# Mutating a minibinder against a bacterial 8-oxo-dGTP diphosphatase

Target sequence: MKLTEVAAAVIERKAADGTTGFANEFLLGRRAPGTFYPGYWEFPGGKVEPGETAHAALVRELAEELGIGVLRADPWLRREHIYEHAHVRLNFFRVRDWCGELHDHVHSALAWQRADGLTVSPMLPANAPVLAALALPDFYAITHAGEIGIDAQLMALASALEAGLRLVQLREPTLDAARRAAFVHAAVDLCHQYGARAGQWRPGSGRGGRRRRRAPAGANAGDAGGAAGAAAGRRLLPHAGRT

Starting binder: MARWRDLSPEERRRRLDARDVRGLGDDLHEYIESFPPDQRDRVFDVLDRIDDFLEEAKKAGMSEEDIIRDPRNPELFRELRRALNAGGQEVRER

Co-folded model of the target and the binder:
């Protein structure tokens, strides 16, 4: 069975809630009567045509299905799925910038959803891993306060949290224990103000270390440490430089 | 209303392309065309019943919401899946 390329969109907007979370909403469409899987909810998209890139297919499909012009689409996640009649590769893009008004040219309904609690059902069968990936932050950042100073690092962390950072690794091998504890406390408090998760790095937890320490007190509640892999990138927090 | 078995291959392809997940109608068309003739006819019979249901619903003034919630909608979809699975199994067992 040949491999067929499909482009699909996670079309996102900021949640209107404003009180606690910075979780984005994403758009789902309900499949129309007379289609296969009628009444099931899906991410908008379609087949990549011969001679077309997945990005071009995404732009074309969103114009056709929703009436929108894509201004930015970032590659995000790729999954394979086997239907009875097709072996597909789903190329997911995150779409956060578009023009025009949404129309349901193809779908029987459109709905904005949050990954932490869908209000629509049923979803197409392959969606659970994608929904789990949407619950993860886009990327996480690693602190380096020992290099730039604690105050500068906390300022950079605050700025990154304001800009949407939601997962932070607190890794400070060069700070002494007292300064590291003070930094971790302040950084965790700051992350929690934005609903972000902070995980503390432990000495010997690298690839060379054989021993693993238990989860640290207070700093790692709800830590998603092992889940940060393929769906999220690593970054050093930027300098809190002056301009 | 034309029966599916009486449509041209190109018209079958166009109609499947409009209906399948993620625009995979060409692949679905090729899959069905690979079936033994009796299994293809079974799939076409279910597609005809789906078309008959949708036409009946249109004449009755049903909204899309009413159609989706009607018990015949999920039942016809299950029948289509069964027919496709049966035809695919016959091909694999050859």
């Amino acid at each position: 069975m040949k491999l067929t390329e499909v482009a699909a969109a996670v079309i996102e907007r900021k949640a209107a809630d404003g009180t606690t979370g910075f979780a984005n909403e994403f758009l789902l469409g309900r499949r129309a009567p007379g289609t296969f899987y009628p009444g099931y909810w899906e991410f908008p998209g379609g087949k990549v045509e011969p001679g077309e890139t997945a990005h071009a297919a995404l732009v074309r499909e969103l114009a056709e299905e929703l009436g929108i012009g894509v201004l930015r689409a970032d590659p995000w996640l790729r999954r394979e799925h086997i239907y009875e009649h097709a072996h597909v590769r789903l190329n997911f893009f995150r779409v956060r910038d578009w023009c025009g008004e949404l129309h349901d040219h193809v779908h029987s309904a459109l709905a904005w959803q949050r990954a932490d609690g869908l209000t629509v059902s049923p979803m197409l069968p392959a969606n659970a891993p994608v929904l789990a990936a949407l619950a993860l932050p886009d990327f996480y950042a690693i602190t380096h306060a020992g290099e730039i100073g604690i105050d500068a690092q906390l300022m950079a962390l605050a700025s990154a949290l304001e800009a949407g950072l939601r997962l932070v690794q607190l890794r400070e091998p060069t700070l002494d224990a007292a300064r590291r504890a003070a930094f971790v406390h302040a950084a965790v408090d700051l992350c929690h103000q934005y609903g972000a998760r902070a995980g503390q790095w432990r000495p010997g937890s690298g690839r060379g270390g054989r021993r693993r320490r238990r989860a640290p007190a207070g700093a790692n509640a709800g830590d998603a440490g092992g889940a940060a892999g393929a769906a999220a990138g690593r970054r050093l927090l930027p300098h809190a430089g002056r301009t | 209303m034309a029966r599916w078995r009486d449509l041209s291959p190109e018209e079958r392809r166009r109609r499947l392309d409009a209906r399948d997940v993620r625009g995979l109608g060409d692949d679905l068309h090729e899959y069905i065309e690979s079936f033994p003739p009796d299994q293809r006819d079974r799939v076409f019979d279910v597609l005809d019943r789906i078309d008959d249901f949708l036409e009946e619903a249109k004449k009755a003034g049903m909204s899309e919401e009413d159609i989706i919630r009607d018990p015949r909608n999920p039942e016809l979809f299950r029948e289509l899946r069964r027919a496709l699975n049966a035809g695919g199994q016959e091909v694999r067992e050859r």

The site on the target included a loop running from Ala32 to Pro38, the nearby basic residues Arg30, Arg31 and Lys47, and a patch formed by Thr4, Tyr83, Glu84, His85, Ala86 and Val88. All structures and effects on binding described here came from computation, not experiment. Each mutant was compared with the parent sequence, meaning the best design up to that point.

## Leu28Gly

Leu28Gly was expected to reduce affinity. Leu28, in the binder's second helix, had packed against target His85, and the mutant could not be placed reliably. Glycine probably gave up that packing and loosened the helix.

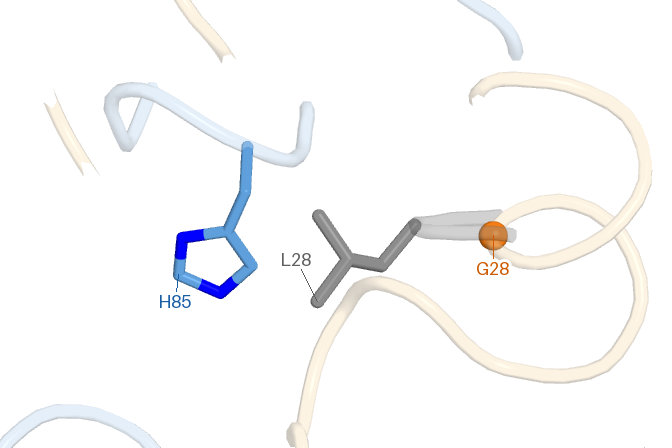
Leu28Gly near target His85, with the old side chain gray, the new one orange and target residues blue. Throughout, dashed lines are the polar contacts of just the one model drawn; the discussion ignores those that don't recur across predictions.

## Glu65Lys

Glu65Lys left predicted affinity about the same. The fourth helix lost its salt bridge to target Arg30, which lysine only grazed. A new bridge between binder Arg81 and target Glu84 may have compensated. The parent sequence was kept.

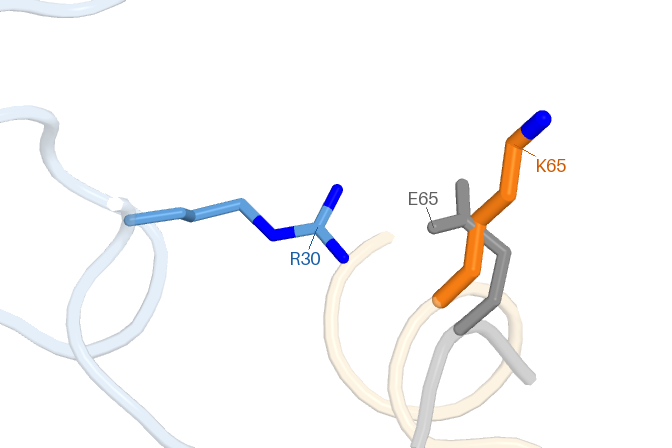
Glu65Lys beside target Arg30.

## Asn73Tyr

Affinity was expected to fall with Asn73Tyr. Asparagine in the fifth helix had rested on target Pro38, whereas tyrosine gave no dependable binding model. The ring may have been too bulky beside this loop.

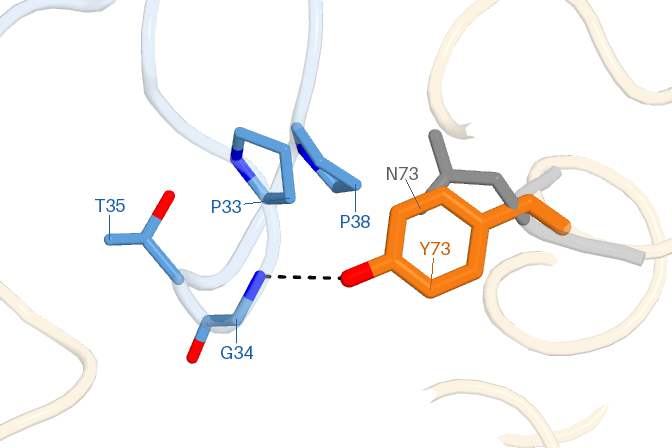
Asn73Tyr with target Pro33, Gly34, Thr35 and Pro38.

## Glu64Phe

Glu64Phe was expected to reduce affinity sharply. Glu64, in the fourth helix, had lain against target Pro33 and Ser108, and the mutant's placement was uncertain. A rigid, nonpolar ring may have suited this partly polar spot poorly.

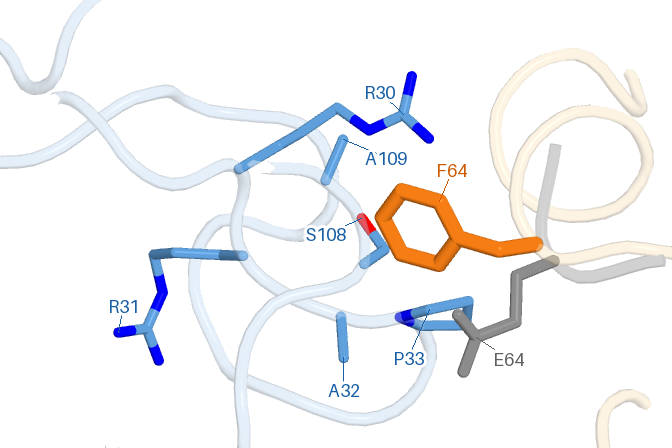
Glu64Phe overlaid on the parent's pose, near target Pro33 and Ser108.

## Ile67Val and Arg81Gln

Together, Ile67Val and Arg81Gln made little difference to predicted affinity. The smaller valine still reached target Pro33, while glutamine hydrogen-bonded to target Glu84, which arginine had only brushed. Neither mutation was retained.

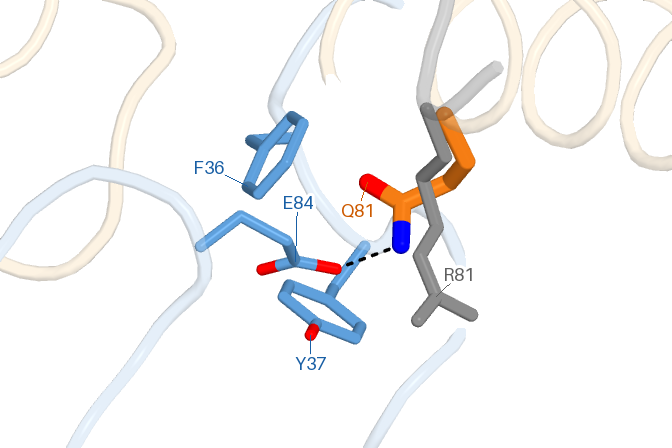
Arg81Gln with target Phe36, Tyr37 and Glu84.

## Leu24Ile and Ile68Arg

A large reduction in affinity was expected from Leu24Ile with Ile68Arg. Leu24 had nestled against target Thr4, Tyr83 and Val88, and Ile68 against target Arg30, Pro33 and Gly39. No reliable complex emerged. Altered branching at 24 or positive charge near Arg30 could have been responsible, but their effects were not separated.

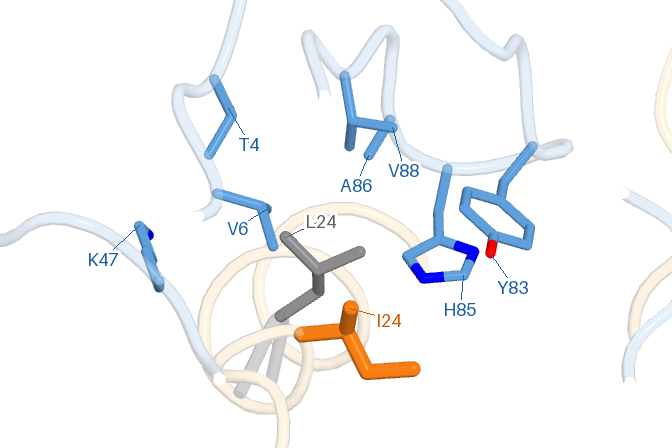
Leu24Ile overlaid on the parent's pose, near target Thr4, Tyr83 and Val88.

## Glu64Leu

Glu64Leu was expected to reduce affinity greatly. As with phenylalanine, the model with contacts to target Pro33 and Ser108 gave way to an uncertain placement. Since both hydrophobic replacements fared badly, glutamate's polarity or charge probably mattered more than ring bulk.

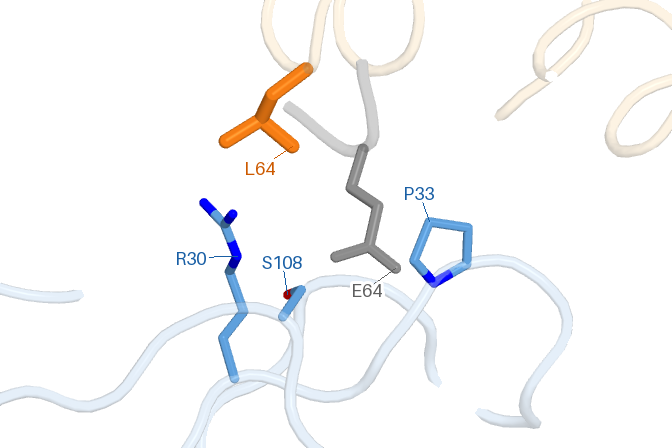
Glu64Leu overlaid on the parent's pose, with target Arg30, Pro33 and Ser108.

## Asp27Glu

Asp27Glu was expected to enhance affinity. This second-helix residue kept its salt bridge to target Lys47 and its packing on Ala86. It lost the bridge to target Lys2 but gained a hydrogen bond to Thr4 and contact with His85. The extra methylene apparently gave the acid a more useful reach, and this mutant became the parent sequence.

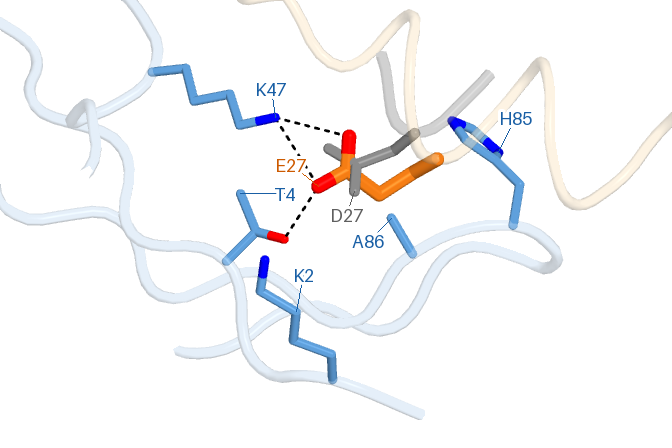
Asp27Glu among target Lys2, Thr4, Lys47, His85 and Ala86.

## Arg22Pro and Phe77Ile

Combining Arg22Pro with Phe77Ile was expected to reduce affinity. In the binder's loop, proline kept the contact with target Val6 and the backbone hydrogen bond to Lys47, but lost arginine's bond to the Phe43 backbone. Ile77 touched target Phe36 and Pro38 but no longer Tyr37. Either loss may have outweighed new packing by binder Val21, Leu54 and Arg81.

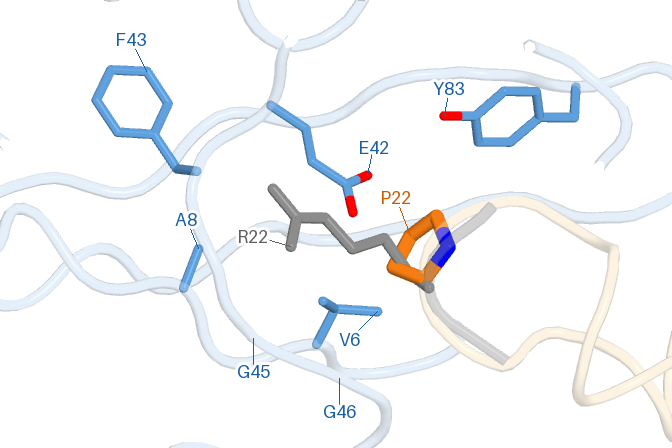
Arg22Pro near target Val6, Glu42 and Phe43.

## Tyr31His and Ile68Leu

Tyr31His with Ile68Leu was expected to enhance affinity. Binder Tyr31 had leaned on target Glu84 and His85; histidine stayed against His85 and hydrogen-bonded to the Glu84 backbone. Leu68 preserved isoleucine's contacts and also reached target Pro38. Either could have helped, and both were carried forward.

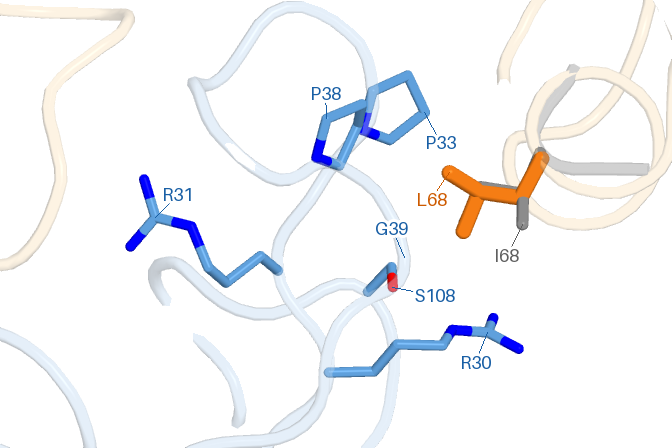
Ile68Leu with target Arg30, Pro33, Pro38 and Gly39.

## Asp20Leu

Asp20Leu brought a steep drop in expected affinity. In the current parent sequence, this loop aspartate only skimmed target Arg31. Leucine packed on target Phe36, as did binder Leu28, but binder Arg19 lost target Gly34 and binder Phe77 lost target Tyr40. Removing an acid near Arg31 may have hurt, though the contacts did not readily explain so large an effect.

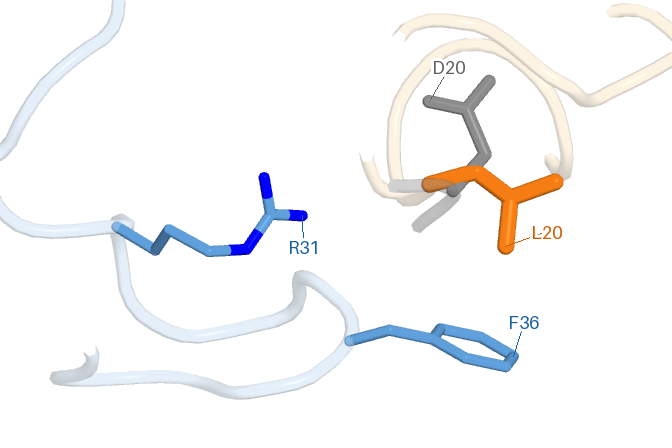
Asp20Leu between target Arg31 and Phe36.

## Arg19Trp and Asp20Ile

Arg19Trp plus Asp20Ile was expected to reduce affinity substantially. Arg19, in the first helix, had touched target Gly34 and shared a backbone hydrogen bond with Phe36. The mutant had no trustworthy bound arrangement. The result fitted a dislike of hydrophobic residues at 20, although tryptophan may also have contributed.

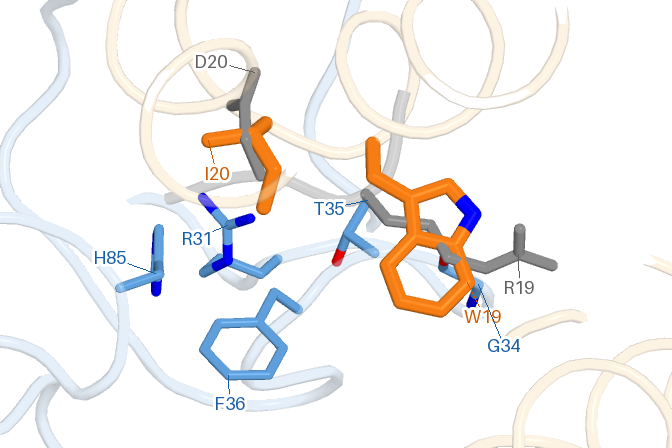
Arg19Trp and Asp20Ile overlaid on the parent's pose, near target Arg31, Gly34 and Phe36.

## Ile50Gln

Ile50Gln was expected to enhance affinity and entered the parent sequence. Neither residue at this third-helix position consistently touched the target. Elsewhere, binder Leu84 gained packing on target Glu84, while binder Arg19 lost target Gly34. The effect was presumably indirect, and the contacts did not explain it.

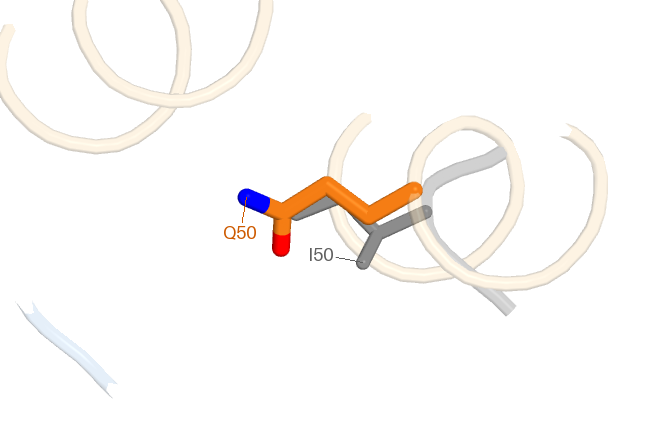
Ile50Gln, with no target residue close enough to be drawn.

## Phe77Gln

With Phe77Gln, affinity was expected to fall sharply. The ring, on the fifth helix, had packed against target Phe36, Tyr37, Pro38 and Tyr40. Glutamine retained Phe36 and Pro38 and hydrogen-bonded to the Tyr37 backbone, apparently a poor exchange for broad aromatic packing. Isoleucine had also covered less of this patch.

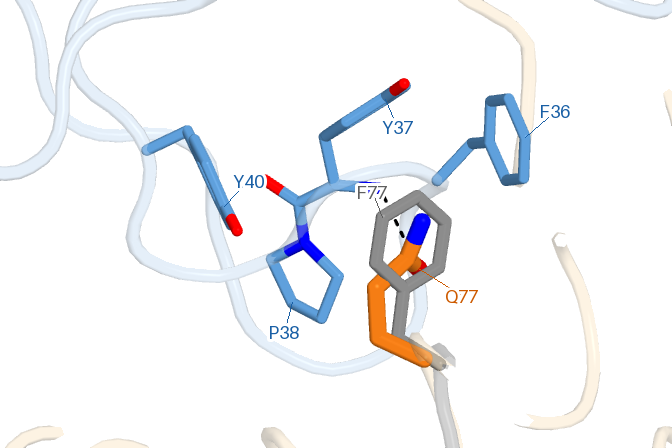
Phe77Gln against target Phe36, Tyr37, Pro38 and Tyr40.

## Glu65Asp

Predicted affinity was essentially unchanged by Glu65Asp, which was not kept. The shorter acid still paired with target Arg30, and binder Val21 picked up contact with target Val106. Together with the lysine mutant, this suggested a tolerant position.

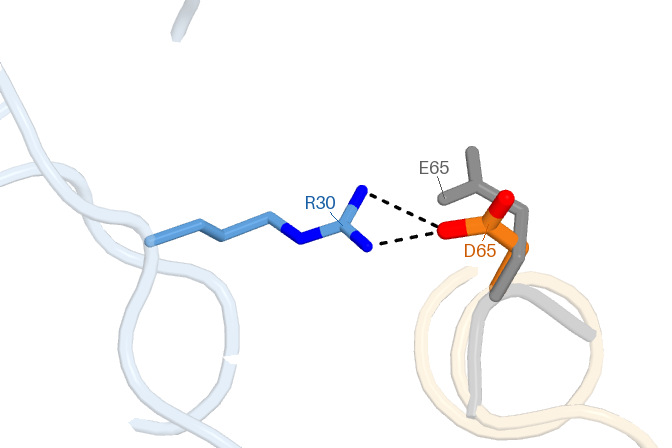
Glu65Asp beside target Arg30.

## Arg22Gly

Arg22Gly was expected to enhance affinity and was adopted. Arginine had formed a salt bridge with target Glu42 and a hydrogen bond to the Phe43 backbone, but sat close to the like-charged target Arg31. Glycine kept only the backbone bond to Lys47. Binder Asp20 gained contact with target Thr35 and a bond to the Phe36 backbone, while binder Arg19 lost its own bond there. Binder Leu24 traded target Thr4 for Tyr83.

Relief of repulsion and a more flexible loop may have helped. Proline had also removed the charge, but it was rigid and came with another mutation.

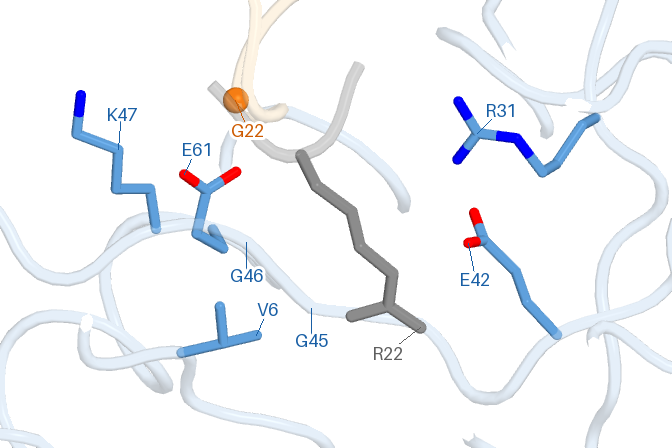
Arg22Gly near target Arg31, Glu42 and Lys47.

## What the predictions favored

The best design carried Arg22Gly, Asp27Glu, Tyr31His, Ile50Gln and Ile68Leu. Its interface was modelled confidently, and it was expected to have much higher affinity than the starting binder.

Final binder: MARWRDLSPEERRRRLDARDVGGLGDELHEHIESFPPDQRDRVFDVLDRQDDFLEEAKKAGMSEEDILRDPRNPELFRELRRALNAGGQEVRER

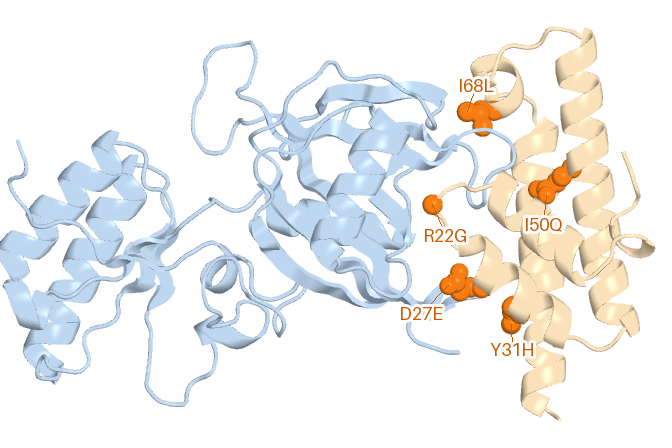
The final complex, with the target pale blue, the binder pale orange and mutated side chains as orange spheres.

The predictions favored nonpolar cover for the target's Pro33 to Pro38 loop, especially aromatic Phe77, supported in the model by binder Leu68, Leu80 and Leu84. On the other patch, binder Leu24 packed on target Tyr83 and Val88, and Leu28 on His85. His31, introduced together with Leu68, bonded to the target's Glu84 backbone.

Acids suited the target's basic residues: binder Asp20 ended up paired with Arg31, and Asp26 and Glu27 with Lys47, although the bridge from position 65 to Arg30 seemed dispensable. Glycine was preferred at 22, where the backbone bond to target Lys47 persisted, and glutamine at 50, away from the interface.

The models argued against hydrophobic replacements at binder positions 20 and 64, glycine at 28, tyrosine at 73 and glutamine at 77.